Substitutions in a nanobody against a bacterial immunity protein

The target is a contact-dependent growth inhibition system immunity protein from Burkholderiales, possibly a single domain of it: MLDFWGGSVMGVHRILRCLFSACLNQDFDLIFGTADDAIRAFFDHGSRDEVLAAIEEIRAIVNMNLQESEAQKLILEDLGSCYYYPADWPSAALWLNHVVGLLGG

The starting nanobody, numbered sequentially like the target, is: QVQLVETGGGLVQPGGSLKLSCAASGSTFRFGRMGWYRQAPGKQRELVATMSSPGYTESEDSVKGRFTISRDNAKNTVYLQMNSLKPEDTAVYYCNAIRSSSRGEQYWGQGTQVTVSS

Co-folded model of the target and the binder:
């Protein structure tokens, strides 16, 4: 049984929470340059298992077909991304699929 | 200190063309959305065109088909190709850029004058 976003059964999206809160922190652009560069740094320095888990977690979110407002809350609040993707991307799904591509998925 | 510097304004006859450029200096980060606004004498500043870093655009209906926005993300530079210029395009054109972080800092250039008259 899963609750909405981090239920007692598994802590859903643990790897993605770490990725977004650490790599897309409030100064990510000073540290890495762009959000894409931050994601590439995770790809370059993360273990293969962590990268594959991040891809799986991203794909699970995309497959939920969330309303855009729900996706924004998940990504920007629950997962802690300081990258404001709505300024750059028309939807969470478009951006998240782009991130999968950066991770080699 | 971040500064946006516009170039390419000037005087042109109706039907002519100009290309505006806006380059960011003093930044150690790349901008997200960049674009152009304009302000004619006695009018409010209005959107002309913007482009997100992945390339999604927004533009005012009155310039669609005549103005083309483009950018070079590596140089933190945005361009506006203006064709088929009309007297009503006369305005000061301002560059705008937004930092992509959740702080959402906006930066504005000082503006470049575009004058379309015969």
């Amino acid at each position: 049984m899963l609750d909405f976003w981090g239920g007692s059964v598994m802590g859903v999206h643990r790897i993605l929470r770490c990725l977004f809160s650490a790599c897309l922190n409030q100064d990510f652009d000073l540290i890495f340059g762009t959000a894409d560069d931050a994601i590439r740094a995770f790809f370059d320095h993360g273990s293969r298992d962590e990268v594959l888990a991040a891809i799986e977690e991203i794909r699970a979110i995309v497959n939920m077909n969330l309303q855009e407002s729900e996706a924004q809350k998940l990504i920007l609040e629950d997962l802690g991304s300081c990258y404001y993707y709505p300024a750059d991307w028309p939807s969470a799904a478009l951006w998240l699929n782009h991130v999968v591509g950066l991770l080699g998925g | 200190q971040v500064q946006l510097v516009e170039t390419g304004g000037g005087l042109v006859q109706p039907g002519g063309s100009l290309k505006l450029s806006c380059a960011a200096s003093g930044s150690t980060f790349r901008f997200g959305r960049m674009g152009w606004y304009r302000q004619a004498p006695g009018k409010q500043r209005e959107l002309v065109a913007t482009m997100s870093s992945p390339g999604y655009t927004e533009s005012e209906d009155s310039v669609k088909g005549r103005f083309t926005i483009s950018r070079d993300n590596a140089k933190n530079t945005v361009y506006l190709q203006m064709n088929s210029l009309k007297p009503e395009d006369t305005a000061v054109y301002y560059c705008n850029a937004i930092r992509s972080s959740s702080r959402g800092e906006q930066y504005w250039g000082q503006g470049t004058q575009v004058t379309v008259s015969s």

No experiment stands behind these structures or binding outcomes; all are computed predictions.

Mutant 1 combines R33→G in CDR1 with S52→N in CDR2. The binder's R33 hydrogen-bonds to the backbone of target A87, while S52 rests against target D88 and hydrogen-bonds to its backbone. In the modelling, the pair appears to compromise binding severely. No reliable pose emerges. Glycine lacks arginine's reach and asparagine may crowd the serine site, but either could be responsible. The starting design remains the incumbent, the best so far.

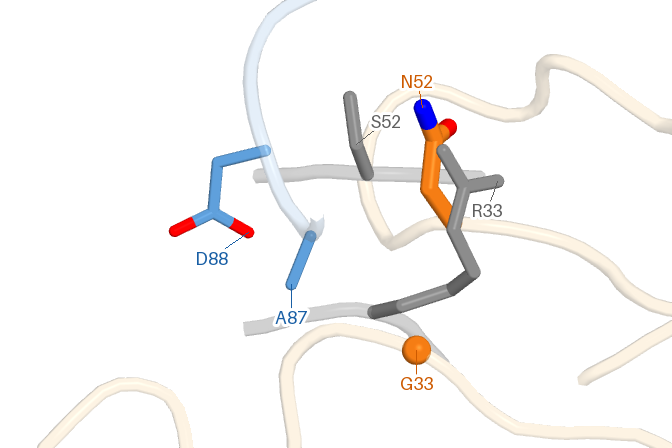
S52→N and R33→G near target A87 and D88, with old side chains gray, new ones orange and target residues blue. Each close-up shows one of several predicted models, with close polar atoms joined by dashes; the description keeps to bonds found in a majority of the models.

Mutant 2 pairs G32→L in CDR1 with S101→N in CDR3. G32 grazes target D88, and S101 lightly touches target Q26, F28, D29 and C82. In silico, these substitutions should lower affinity sharply. The complex cannot be modelled with confidence. Leucine may not fit where glycine sat, although the asparagine's effect cannot be separated.

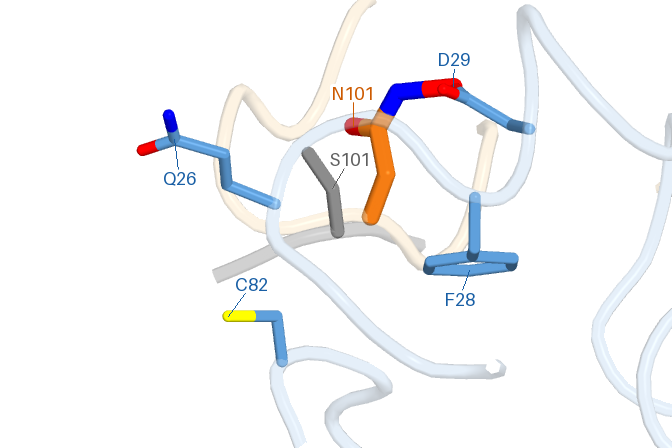
S101→N beside target Q26, F28, D29 and C82.

Mutant 3 carries R99→Y in CDR3, where the arginine forms a salt bridge with target D29. With this substitution, the complex is predicted to form less readily. No dependable pose is found. Tyrosine is uncharged, so losing the ion pair is the likely cause.

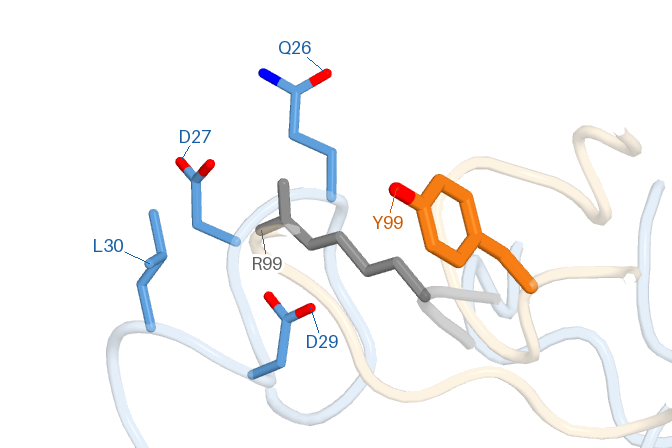
R99→Y near target Q26, D27, D29 and L30.

Mutant 4 carries S102→L in CDR3. The serine lies against target C82, and their backbones share a hydrogen bond. This variant is predicted to bind better. Leucine keeps the same contacts, so they do not explain the gain, though a larger nonpolar side chain may bury more surface. This mutant becomes the incumbent.

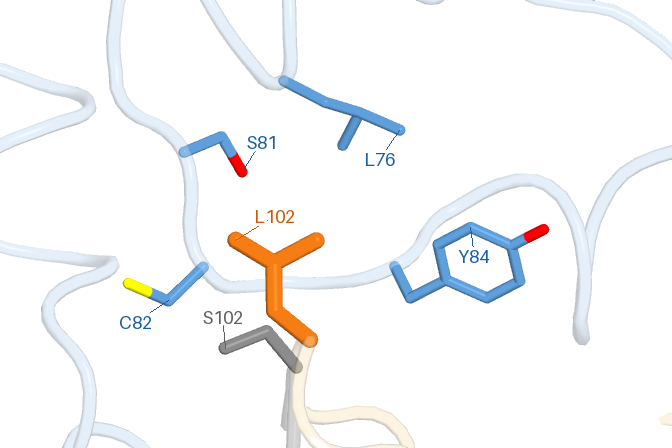
S102→L among target L76, S81, C82 and Y84.

Mutant 5 combines P54→G in CDR2 with S100→D in CDR3. P54 sits against target D88 and W89. S100 contacts target Y83, pairs backbones with Y84 and hydrogen-bonds to D88. The calculations suggest that binding suffers badly, and they yield no trustworthy pose. Aspartate could repel target D88, while glycine could loosen CDR2 and remove its nonpolar contact.

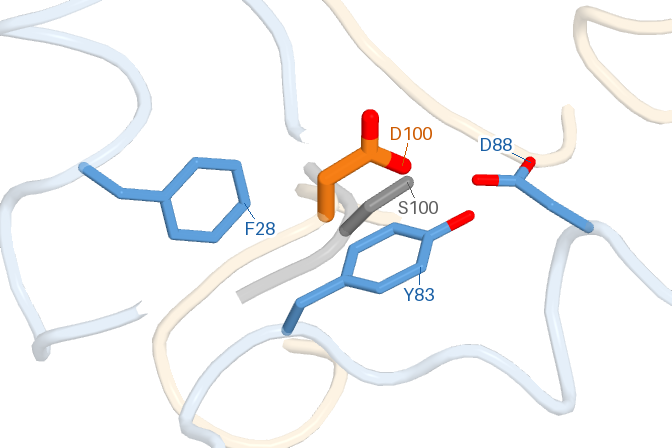
S100→D near target F28, Y83 and D88.

Mutant 6 makes R30→Y in CDR1 and S101→R in CDR3. R30 leans on target T34, while S101 only brushes target F28, C82 and Y84. In silico, the pair should raise affinity. Y30 lies against target G33 and T34, with a backbone hydrogen bond to G33. R101 contacts target F28 and hydrogen-bonds to the backbone of Q26, and the binder's L102 now meets target Y84. Both loops seem better seated, though neither substitution can claim the credit alone. Both pass into the new incumbent.

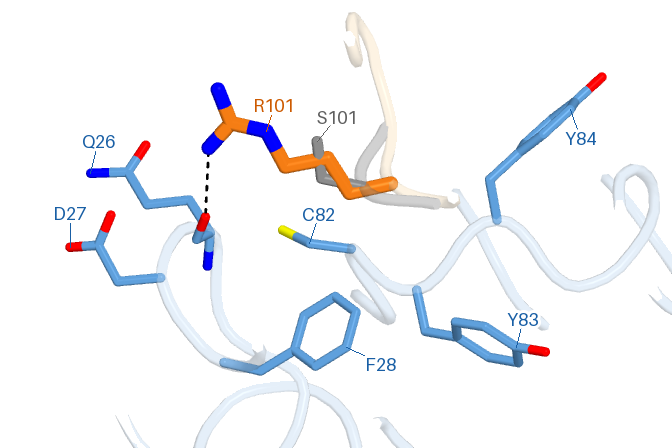
S101→R with target Q26, D27, F28, C82, Y83 and Y84.

Mutant 7 joins T28→R in CDR1 to Y56→F in CDR2. T28 skims target D29 and L30, and Y56 rests on target W89 and P90. After these substitutions, the complex is expected to form more readily. Both new residues keep their predecessors' contacts. The binder's F29 gains contact with target L30, while Y30 loses its hold on target G33 and T34. Arginine may suit the acidic surroundings, or phenylalanine the nonpolar patch, but the contacts do not settle which. This mutant becomes the incumbent.

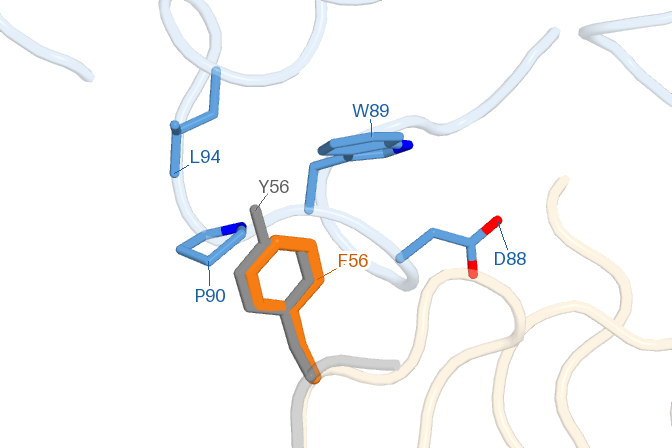
Y56→F beside target D88, W89, P90 and L94.

Mutant 8 combines P54→L with the reversion R101→S. P54 contacts target D88 and W89, and R101 hydrogen-bonds to the backbone of target Q26. The variant is predicted to bind far worse. L54 keeps proline's partners, while S101 touches target F28 and hydrogen-bonds to D29. Some contacts form elsewhere, but R33 loses its bond to target A87, F56 leaves target W89, and L102 no longer nestles against target C82. The damage may come from this shift across all three loops.

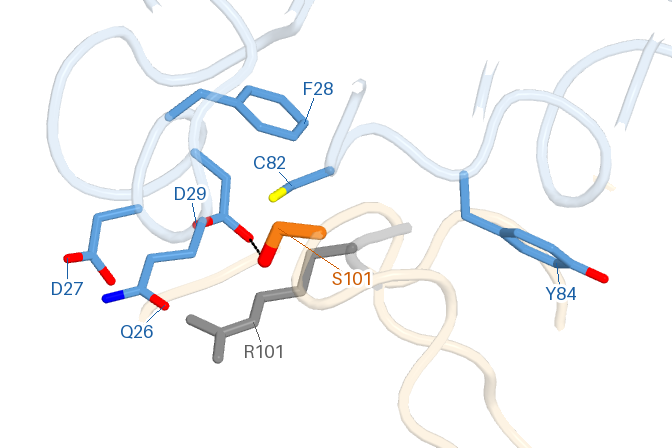
R101→S with target Q26, D27, F28, D29, C82 and Y84.

Mutant 9 makes G32→T and S52→A. G32 lies at the edge of target D88, whose backbone hydrogen-bonds to S52. As modelled, the pair appears to compromise binding greatly, leaving no credible pose. Alanine lacks serine's hydroxyl, and threonine adds bulk where there may be little room. This agrees with mutants 1 and 2, but neither position is tested alone.

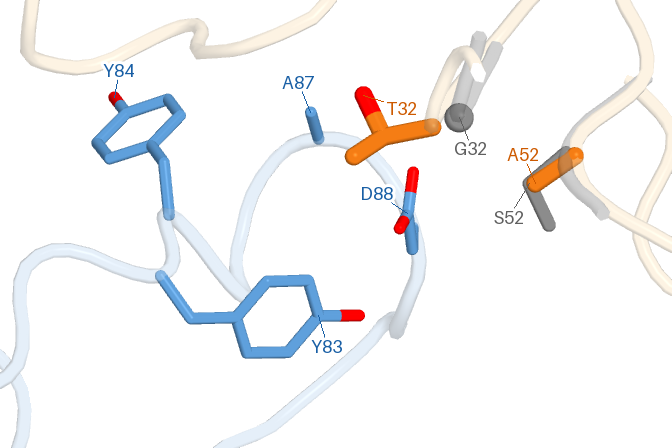
G32→T and S52→A laid onto the incumbent's pose, near target Y83, Y84, A87 and D88.

Mutant 10 pairs R33→Q with I98→P in CDR3. R33 bonds to the backbone of target A87, which I98 just grazes. In silico, affinity should fall steeply. The binder cannot be placed with confidence. Glutamine is shorter than arginine and uncharged, and proline may distort the base of CDR3.

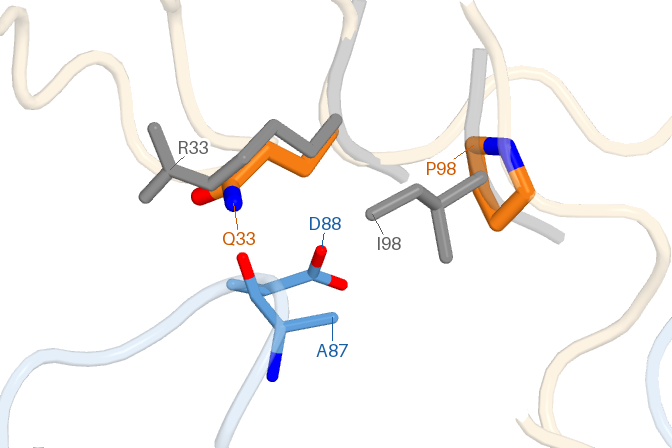
R33→Q and I98→P laid onto the incumbent's pose, near target A87 and D88.

Mutant 11 carries R33→M alone, at the residue that hydrogen-bonds to the backbone of target A87. The complex is predicted to form much less readily. Methionine makes only glancing contact with target A87 and D88. It is long and flexible but lacks arginine's charge and hydrogen-bond donors, so these probably matter, consistent with mutants 1 and 10.

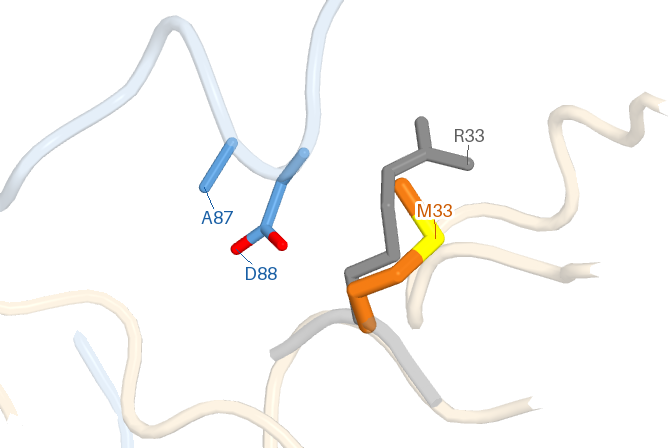
R33→M beside target A87 and D88.

Mutant 12 carries Y30→D, where the incumbent's tyrosine only brushes target G33 and T34. This variant is expected to bind worse. Aspartate touches the same residues just as lightly, and the binder's R33 even gains a backbone hydrogen bond to target D88. The contacts do not explain the loss, though negative charge may be unwelcome near an acidic surface.

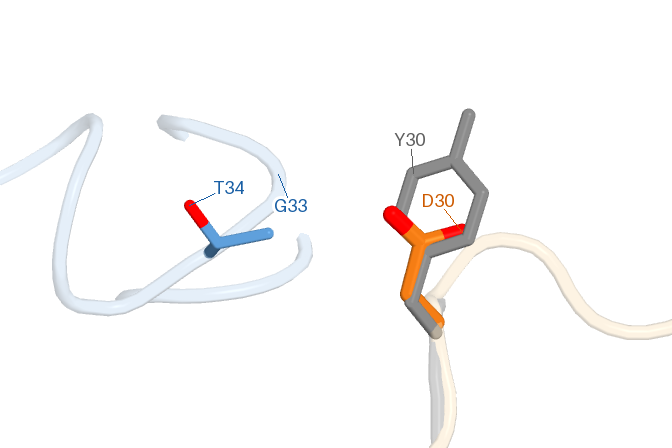
Y30→D near target G33 and T34.

Mutant 13 carries F56→V, replacing the ring that lies on target W89 and P90. By calculation, the substitution appears to weaken binding greatly. Valine reaches only P90, and the binder's F29 loses target L30. Since tyrosine and phenylalanine both span W89 and P90, this site probably needs a large aromatic side chain.

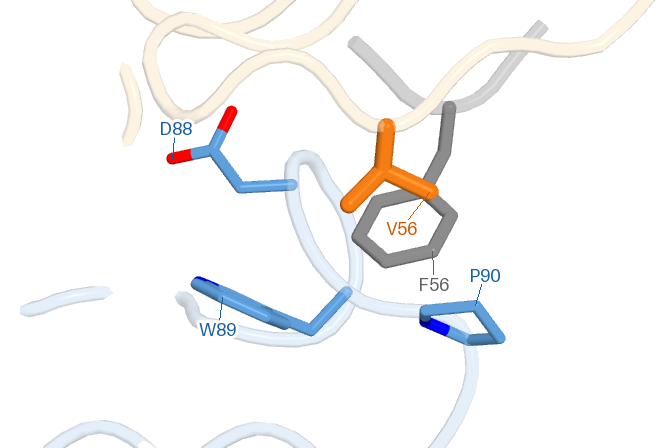
F56→V beside target D88, W89 and P90.

Mutant 14 combines R101→L and L102→V. R101 bonds to the backbone of target Q26, while L102 contacts target C82 and pairs with its backbone. In silico, the pair should lower affinity considerably. L101 lies against target Q26 and F28 without the hydrogen bond. V102 keeps the backbone pairing and touches target L76, C82 and Y84, while Y30 gains contacts with target F28 and D29. The added contacts may not repay the loss of arginine's bond and charge, although valine could also be at fault.

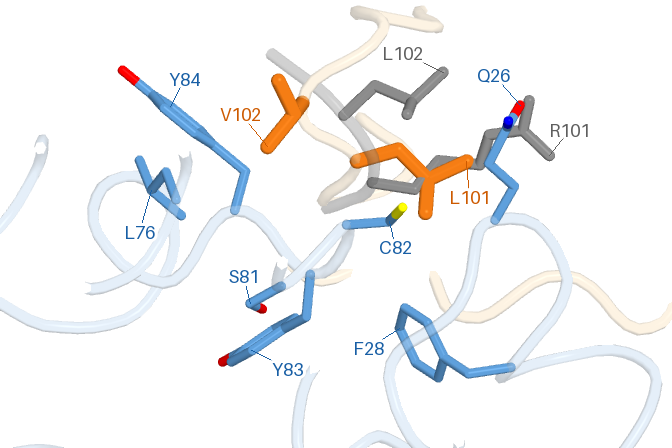
L102→V and R101→L with target Q26, F28, L76, S81, C82, Y83 and Y84.

Mutant 15 carries R103→L in CDR3, where the arginine lightly touches target L76, E77 and Y84. With leucine here, the complex is predicted to form far less readily. L103 grazes only target Y84. In CDR1, Y30 gains contacts with target F28 and D29, while F29 loses D29. Arginine's attraction to target E77 may matter more than its faint contact suggests.

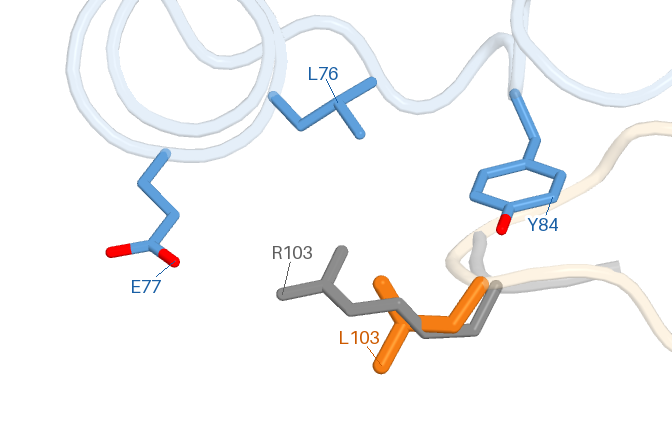
R103→L near target L76, E77 and Y84.

Mutant 16 pairs P54→K with G104→Y in CDR3. P54 rests on target D88 and W89, and G104 skims target Y84. The variant is predicted to bind much worse. K54 keeps contact with W89 and forms a salt bridge with target D36, but Y104 finds no stable partner. Losing proline's rigidity or glycine's conformational freedom may outweigh the new ion pair.

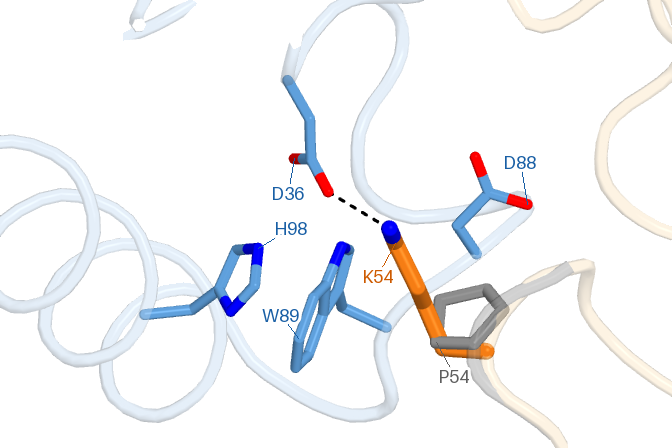
P54→K with target D36, D88, W89 and H98.

The best design overall is mutant 7, carrying T28→R, R30→Y, Y56→F, S101→R and S102→L. It is predicted to bind far better than the starting nanobody, with a confidently modelled interface.

Its sequence is: QVQLVETGGGLVQPGGSLKLSCAASGSRFYFGRMGWYRQAPGKQRELVATMSSPGFTESEDSVKGRFTISRDNAKNTVYLQMNSLKPEDTAVYYCNAIRSRLRGEQYWGQGTQVTVSS

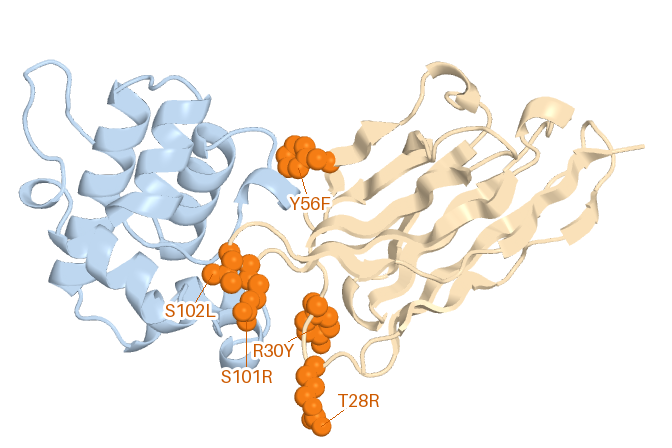
The final complex, with the target pale blue, the binder pale orange and side chains that differ from the start as orange spheres.

Against this target, the predictions favor binder arginines at 33 for the backbone of target A87, at 99 for target D29, and at 103 near target E77. They favor an aromatic ring at binder position 56 over target W89 and P90, and leucine over serine at 102, against target C82. The binder's S100 and L102 pair with the backbones of target Y84 and C82, while its F29 covers target D29 and L30.

Support for the binder's R101, bonding to target Q26, and for G32, S52, P54 and S100 around target D88 is less direct, since these change only in pairs. The predictions disfavor replacing interface arginines with neutral residues, shrinking position 56, and adding aspartate at 30 or possibly 100. A new contact alone is no sign of improvement, as several mutants gain one and still lose predicted affinity.